Scientist: The target is a GXWXG domain-containing protein from Aspergillus.

Its sequence is MTVTKPQMYHSLHYTQTKRDPRPVEEYFLSLIKQQDCFDSSELQDVFDHLPGVQPDVLLGEWEAHILRSGHPSDSVAEKLLPLIKVVHSRTSVTKYSLDGKIRKSLPDWGDMFLSEITYRGVSSAALIYDDHPRVDYLRYVNEHTIAGAHWSKKEDEAGVVYFYLSKH

The starting minibinder is MTKEEVKEKIKELIKNPPPSYDFGGYPEIMAEFLDKPFNSYSLAGLERYYKRHDEFFKREAER

Computed backbone of the complex, before any changes:
């Protein structure tokens, strides 16, 4: 098999959005730093250009943060932050809040598991909530950062909440 | 509009959520976090926040 150059992604025109000339990884990381309320169409466009991520990459502990877009859940989500997601295996993912250094279980949220789902044309890891009609669609940013789109059946008309996971 | 004028419009909007909105404690939560998230927002960011919440609240009030 001839080795191809790594700058070829599964969507050639989409390693870089039309909004910004930087590689999509650099663009996404710049949004994390800005801490603004972003246009949801901008977040969607960036997310759509990120490549899929294999579930095994998710093993370990991740700190979750939202990317603000004016979604009606933004302020409630921020009140729960910081959140820790611990991926023990493909079938066992637990979610905690932090009170100082103490991890507090979130029994009302229950656990999660990993699956692979095609979302907006890209096959990637997704977190499925055991007890809620919610899905976290995931994409690869780099070895320390995973992008996410949180979908809720109850809030479907409001769209997704964009977030990222930082390796803990 | 200035950032302060937009923040004031947001404050007025979130004090009066539609009655059908199933989000208990929303005004109290927003009062606790009102200035913290907004301090980092650009003017355009504040305007997007206002517009999106206003559109969502109007849609919810029509249910």
């Amino acid at each position: 098999m001839t080795v191809t150059k790594p700058q070829m992604y599964h969507s050639l025109h989409y390693t870089q959005t039309k909004r910004d000339p930087r590689p999509v990884e650099e663009y996404f990381l710049s949004l994390i730093k800005q801490q603004d309320c972003f246009d949801s169409s901008e977040l969607q466009d960036v997310f759509d250009h990120l490549p899929g991520v294999q579930p095994d990459v998710l093993l370990g502990e991740w700190e979750a943060h939202i990317l603000r877009s004016g979604h009606p859940s933004d302020s409630v989500a921020e009140k729960l932050l910081p959140l820790i997601k611990v991926v023990h295996s493909r079938t066992s993912v637990t979610k905690y809040s932090l009170d100082g250094k103490i991890r507090k279980s979130l029994p009302d949220w229950g656990d999660m598991f990993l699956s692979e789902i095609t979302y907006r044309g890209v096959s990637s890891a997704a977190l499925i909530y055991d007890d809620h009609p919610r899905v976290d669609y995931l994409r690869y940013v780099n070895e320390h950062t995973i992008a996410g789109a949180h979908w809720s059946k109850k809030e479907d008309e409001a769209g997704v909440v964009y977030f990222y996971l930082s390796k803990h | 509009m200035t950032k302060e004028e937009v923040k004031e419009k947001i404050k007025e909007l979130i004090k009066n959520p539609p009655p059908s909105y199933d989000f208990g404690g929303y005004p109290e939560i927003m009062a606790e976090f009102l200035d913290k998230p907004f301090n980092s927002y650009s003017l355009a960011g504040l305007e997007r926040y206002y517009k999106r919440h206003d559109e969502f609240f109007k849609r919810e009030a029509e249910r």

Colleague: Every structure and effect here is computed rather than measured, based on how a prediction model scores the interface.

Scientist: The first round makes the binder swaps Glu32→Gln + Ser40→Leu + Arg59→Gly. What happens?

Colleague: Glu32 forms a salt bridge with target Lys79, binder Ser40 hydrogen-bonds to the backbone of target Gln35, and Arg59 grazes target Glu157. The variant scores below the starting design, which remains our template. It cannot be placed reliably on the target. Losing those polar links may be responsible.

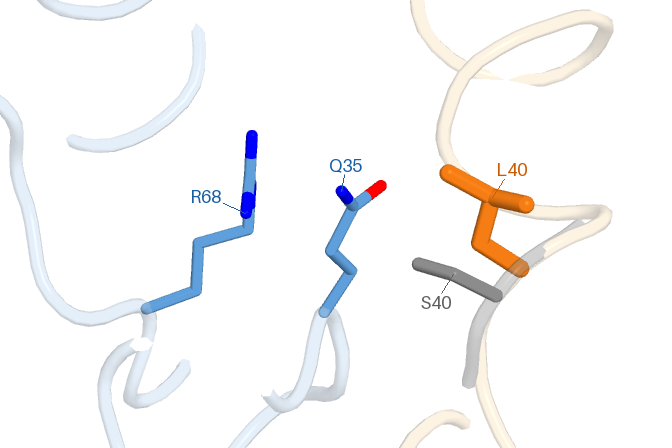
Binder Ser40→Leu, with the old side chain in gray, the new one in orange, and target Gln35 and Arg68 in blue. These views use one predicted model apiece and draw its polar contacts as dashes; the text goes by what most predictions agree on, which may be fewer bonds.

Scientist: What about Tyr21→Phe + His53→Val + Lys58→Arg?

Colleague: Tyr21 brushes target Pro72, and Lys58 has no lasting partner. His53 rests against target Gly70 and Pro72, hydrogen-bonding to the glycine's backbone. This is a poorer predicted binder, with an uncertain placement. Position 53 has the most contact to lose, but the round doesn't isolate it.

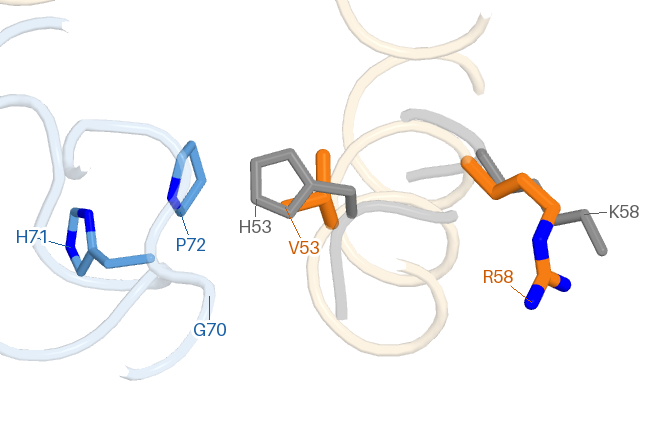
Binder His53→Val + Lys58→Arg, with target Gly70, His71 and Pro72.

Scientist: And Phe56→Arg alone?

Colleague: Phe56, in the binder's third helix, lies against target Pro72 and Ala158. The swap is predicted to diminish binding sharply, and no dependable complex emerges. Those target residues are nonpolar, so they probably suit an aromatic ring better than a flexible, charged side chain.

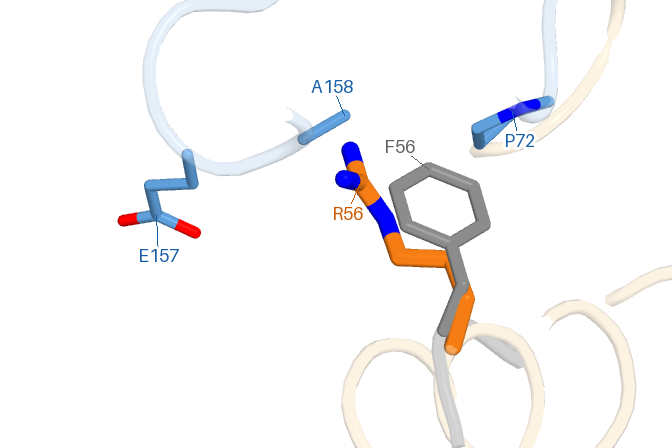
Binder Phe56→Arg, with target Pro72, Glu157 and Ala158.

Scientist: How does Phe33→Glu + Ser42→Asn fare?

Colleague: Phe33, in the second helix, leans on target Lys79. Ser42, in a loop, hydrogen-bonds to target Asp36 through both backbone and side chain. The pair is inferior by the score. Glu33 hardly reaches the lysine, and Asn42 keeps a side-chain bond but loses the backbone one. These losses seem to outweigh new contacts from binder Met30 and Arg59 to target Val76 and Glu157, respectively.

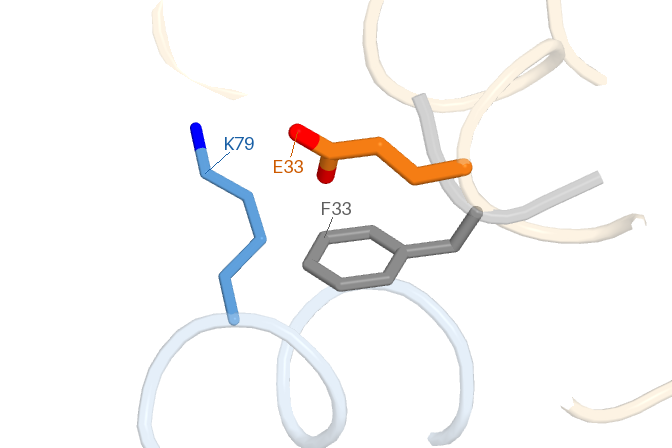
Binder Phe33→Glu, with target Lys79.

Scientist: Next is Phe33→Leu + Tyr41→Asn + Arg63→Gln.

Colleague: Phe33 touches target Lys79, the loop residue Tyr41 covers target Asp36, Cys37 and Arg68, and Arg63 pairs with target Glu157. The result scores below the template and has no well-defined position on the target. Asparagine may be too small and polar to replace the ring, though either companion swap could contribute.

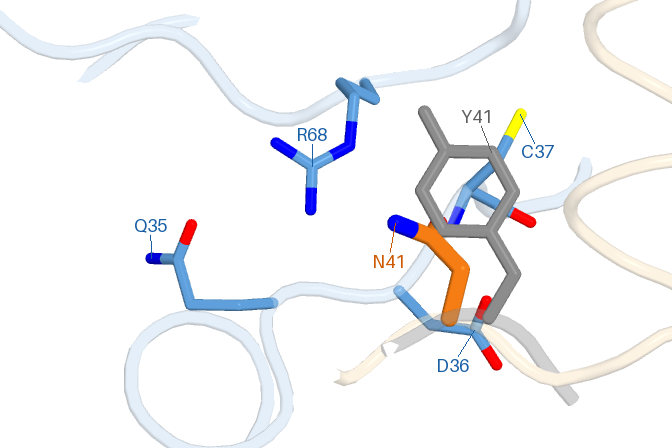
Binder Tyr41→Asn, with target Gln35, Asp36, Cys37 and Arg68.

Scientist: What does Gly45→Trp do?

Colleague: Gly45, in the third helix, just skims target Asp36 and Cys37. Tryptophan makes a much poorer predicted binder, with no trustworthy arrangement of the chains. Glycine lacks a side chain, so it likely permits a close approach that a bulky ring obstructs.

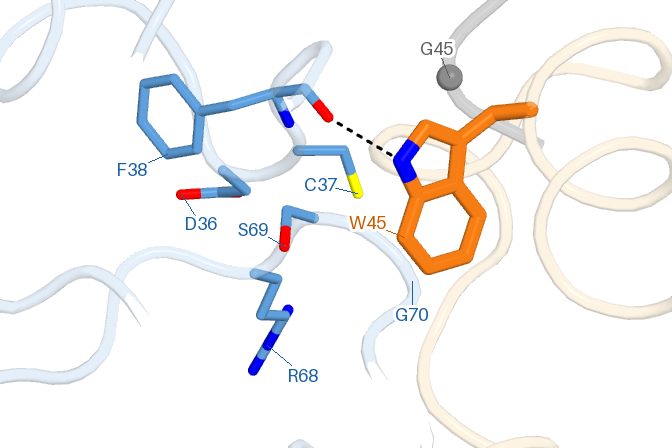
Binder Gly45→Trp, with target Asp36 to Phe38 and Arg68 to Gly70.

Scientist: And Arg48→Pro + His53→Asn?

Colleague: Arg48 hydrogen-bonds to the backbone of target Cys37 and lies along target Phe38 and Asp39. His53 meets target Gly70 and Pro72. This variant scores far below the template, and its placement is unresolved. Proline cannot make arginine's bond and may distort the third helix, but its effect can't be separated from the asparagine's.

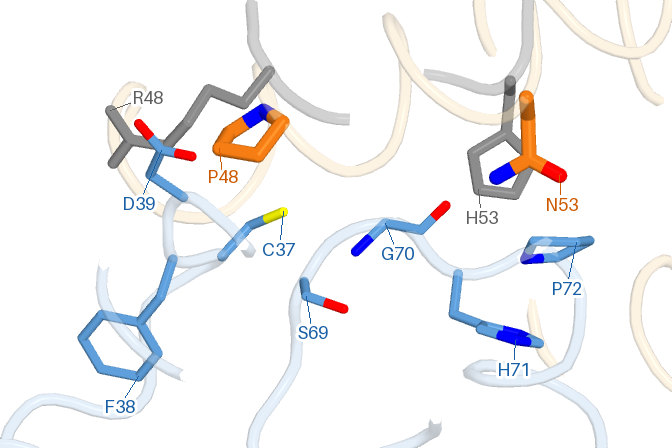
Binder Arg48→Pro + His53→Asn laid onto the template's pose, with target Cys37 to Asp39 and Ser69 to Pro72.

Scientist: What about Tyr41→Phe?

Colleague: Tyr41 sits against target Asp36, Cys37 and Arg68. Removing its hydroxyl is predicted to boost binding greatly, and this becomes the template. Phe41 keeps the same neighbours, while binder Tyr21 gains a hydrogen bond to target Glu155. Perhaps the hydroxyl is costly to bury without a bonding partner, but the local contacts don't explain so large a gain.

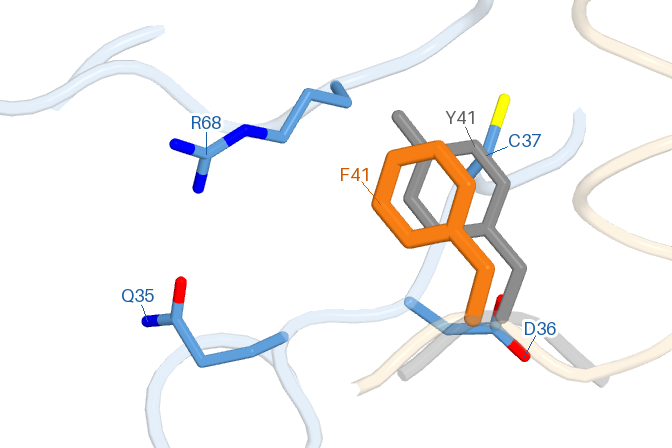
Binder Tyr41→Phe, with target Gln35, Asp36, Cys37 and Arg68.

Scientist: Then comes Ile29→Glu + Arg52→Asn + Phe56→Arg.

Colleague: Ile29 lightly touches target Lys79. Arg52 hydrogen-bonds to the backbones of target Ser69 and Ala158 and to that serine's side chain, while lying against target Gly70 and His71. Phe56 covers target Pro72 and Ala158. The combination is far inferior by the score and gives no reliable complex. Phe56→Arg is damaging alone, so this says little about the other swaps.

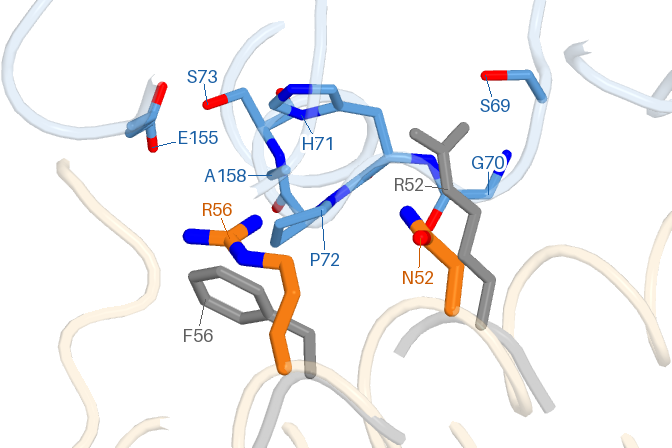
Binder Arg52→Asn + Phe56→Arg laid onto the template's pose, with target Ser69 to Ser73, Glu155 and Ala158.

Scientist: How about His53→Leu + Phe56→Arg + Glu60→Leu?

Colleague: In this template His53 bonds to the backbones of target Gly70 and His71, and shares target Pro72 with binder Phe56. Glu60 has no consistent contact. The swaps are predicted to diminish binding severely, leaving the docking uncertain. Losing the ring at 56 could again be enough, masking whatever the leucines do.

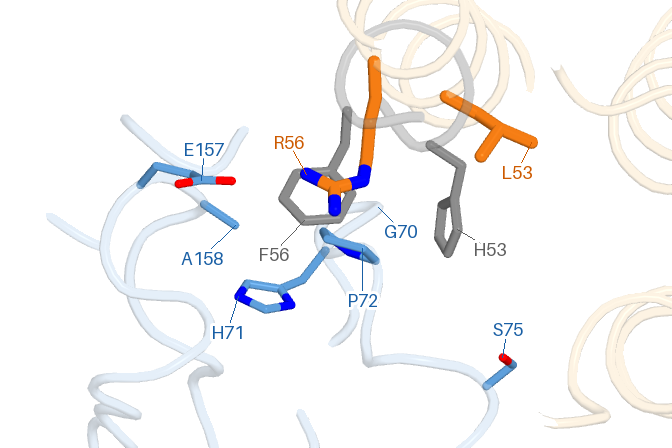
Binder His53→Leu + Phe56→Arg, with target Gly70 to Pro72, Ser75, Glu157 and Ala158.

Scientist: And Phe33→Asp + Phe56→Arg?

Colleague: Phe33 rests on target Lys79, and Phe56 on target Pro72 and Ala158. This is a poorer predicted binder. Asp33 finds no stable partner, and Arg56 reaches the proline but not the alanine. Binder Tyr21 shifts its hydrogen bond from target Glu155 to the backbone of target Pro72, and binder Tyr26 meets target Leu80. That apparently doesn't make up for the lost rings.

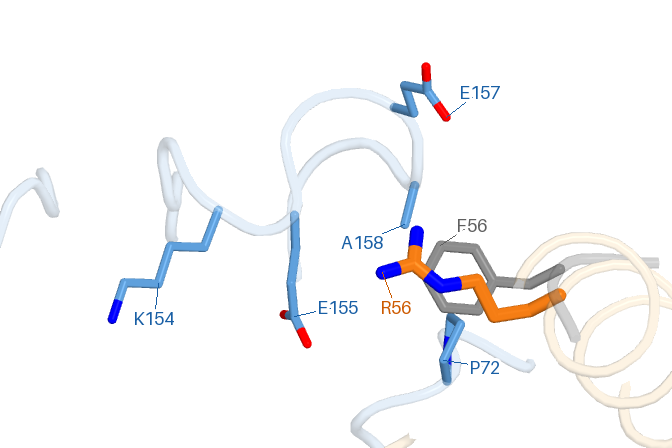
Binder Phe56→Arg, with target Pro72, Lys154, Glu155, Glu157 and Ala158.

Scientist: What happens with Pro37→Glu + His53→Leu + Phe56→Arg?

Colleague: Pro37, in the second helix, touches target Glu78. His53 holds the target loop from Gly70 to Pro72, and Phe56 spans target Pro72 and Ala158. The variant scores far below the template. Glu37 and Arg56 form salt bridges with target Arg68 and Glu157, respectively, and Arg56 still touches the proline, but Leu53 only grazes target Gly70. Binder Tyr21 and Phe33 lose their holds on target Glu155 and Lys79, while binder Phe23 slides from target Val76 to Ser75. New charge pairs seem a poor substitute for the original fit.

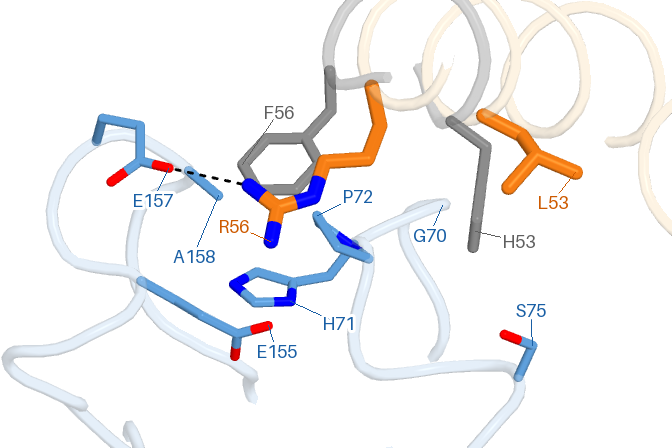
Binder His53→Leu + Phe56→Arg, with target Gly70 to Pro72, Ser75, Glu155, Glu157 and Ala158.

Scientist: Next is Phe23→Tyr + His53→Leu.

Colleague: Phe23, in a loop, lies against target Val76. His53 bonds to the backbones of target Gly70 and His71 and touches target Pro72. The pair is superior by the score and becomes the template. Tyr23 keeps the valine contact and adds a hydrogen bond to the backbone of target Pro72, while Leu53 nestles against that proline. Either swap could drive the gain, but the histidine's bonds appear dispensable here. That also points to binder Arg56 as the likelier problem in the earlier rounds containing Leu53.

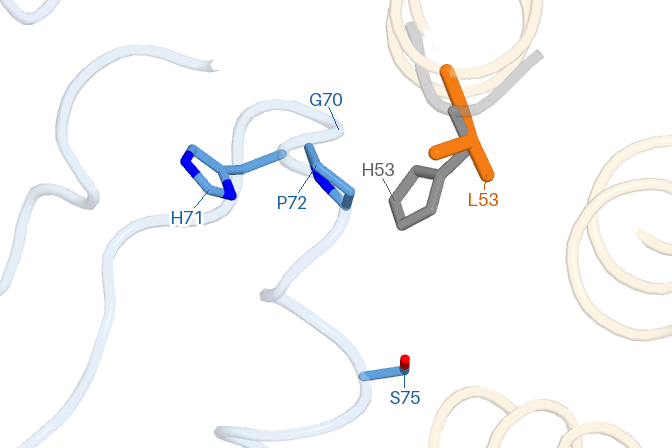
Binder His53→Leu, with target Gly70, His71, Pro72 and Ser75.

Scientist: And Met30→Asp + Phe41→Met + Arg63→Lys?

Colleague: Met30, in a loop, contacts target Ser75, Val76 and Lys79. Phe41 covers target Gln35 to Cys37 and Arg68, while Arg63 now has no steady partner. This is a better predicted binder, and all three swaps enter the template. Asp30 makes no lasting contact, Met41 retains target Asp36, Cys37 and Arg68, and Lys63 forms a salt bridge with target Glu157. Binder Leu34 also gains contact with target Glu78. Methionine's flexible, nonpolar chain or the new contacts may help, but no single swap can take the credit.

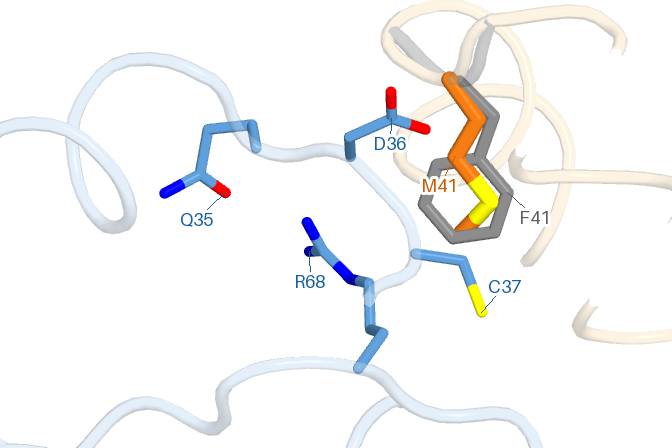
Binder Phe41→Met, with target Gln35, Asp36, Cys37 and Arg68.

Scientist: What about Leu34→Phe + Arg52→Asn + Glu60→Leu?

Colleague: Leu34 sits against target Ser75 and Glu78, Arg52 links target Ser69 and Ala158, and Glu60 is close to the like charge of target Glu157. The swaps are predicted to diminish binding. Phe34 merely brushes target Ser75, Asn52 keeps only the bond to target Ser69's backbone, and Leu60 skims target Glu157. Elsewhere, binder Tyr21, Ser40 and Arg48 add contacts with target Glu155, Arg68 and Cys37, respectively. The shorter reach at 52 and looser fit at 34 plausibly outweigh those gains and any relief of repulsion.

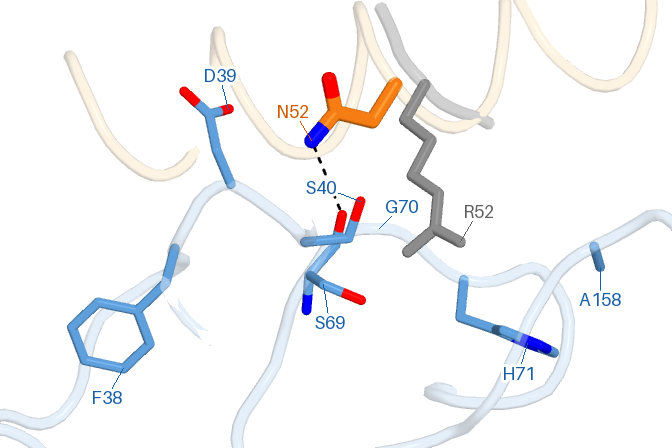
Binder Arg52→Asn, with target Phe38 to Ser40, Ser69 to His71 and Ala158.

Scientist: How does Ile29→Glu + Arg52→Asn + Phe56→Arg do on this template?

Colleague: Ile29 now rests on target Val76, Arg52 still bonds to target Ser69 and Ala158, and Phe56 still covers target Pro72 and Ala158. The variant is a much poorer predicted binder and cannot be docked with confidence. It puts charges against nonpolar surfaces and shortens a well-connected side chain, any of which could hurt.

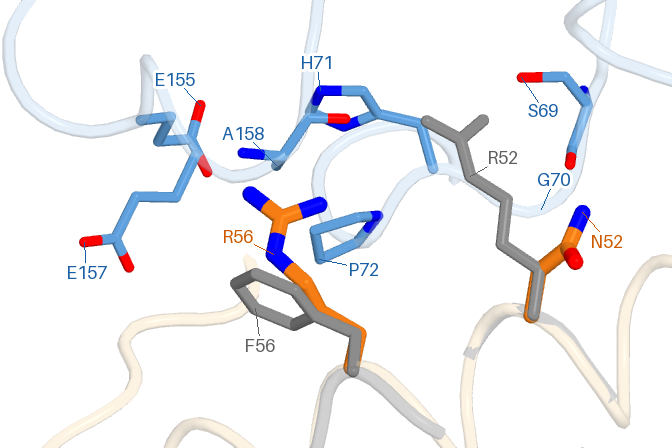
Binder Arg52→Asn + Phe56→Arg laid onto the template's pose, with target Ser69 to Pro72, Glu155, Glu157 and Ala158.

Scientist: And Phe56→Arg by itself here?

Colleague: The ring again starts against target Pro72 and Ala158. The swap scores far below the template, with no credible placement. The improvements elsewhere apparently cannot replace this nonpolar contact.

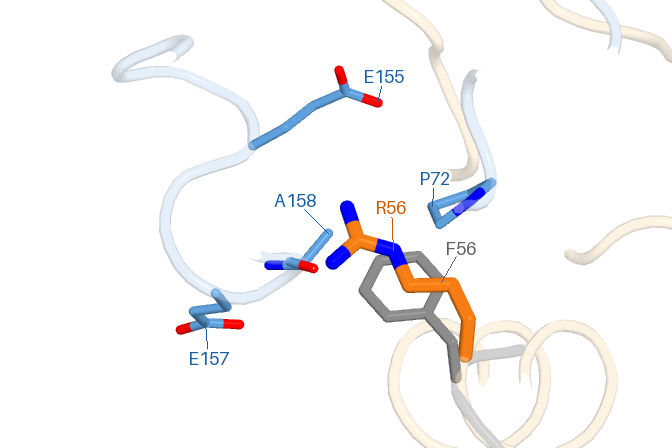
Binder Phe56→Arg laid onto the template's pose, with target Pro72, Glu155, Glu157 and Ala158.

Scientist: Which design is best overall?

Colleague: The one carrying Phe23→Tyr + Met30→Asp + Tyr41→Met + His53→Leu + Arg63→Lys. It scores far above the start, and its interface is predicted with confidence.

Its sequence is MTKEEVKEKIKELIKNPPPSYDYGGYPEIDAEFLDKPFNSMSLAGLERYYKRLDEFFKREAEK

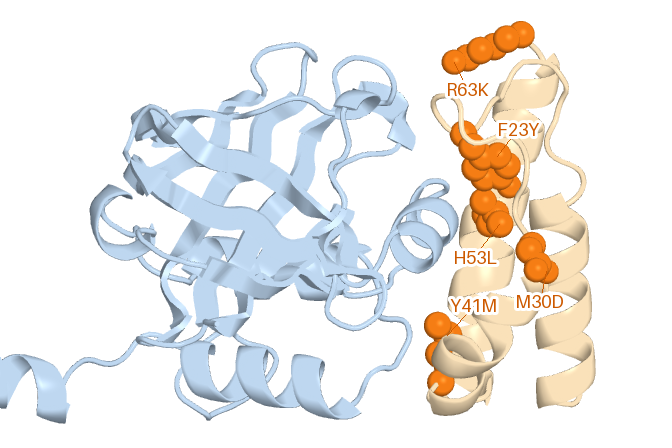
The final complex, with the target in pale blue, the binder in pale orange, and side chains that differ from the start as orange spheres.

Scientist: So what does this target want from a binder?

Colleague: The clearest predictions, from single swaps, favor phenylalanine over arginine at binder position 56, against target Pro72 and Ala158, and glycine over tryptophan at 45. At 41, facing target Asp36, Cys37 and Arg68, they favor a sizeable nonpolar side chain: phenylalanine scores far above tyrosine, and methionine works in combination.

Combined swaps give weaker support to the binder's polar anchors: Ser40 and Ser42 bonding to target Gln35 and Asp36, Arg48 to target Cys37, and the long Arg52 to target Ser69 and Ala158. They also favor binder Tyr23 with Leu53, beside target Val76 and Pro72, and keeping binder Ile29, Phe33 and Leu34 against the target helix from Ser75 to Lys79. Binder Lys63 offers a countercharge to target Glu157.

The predictions argue against bulk at 45, probably proline at 48, and giving up the ring at 56 for arginine, even when that offers a salt bridge.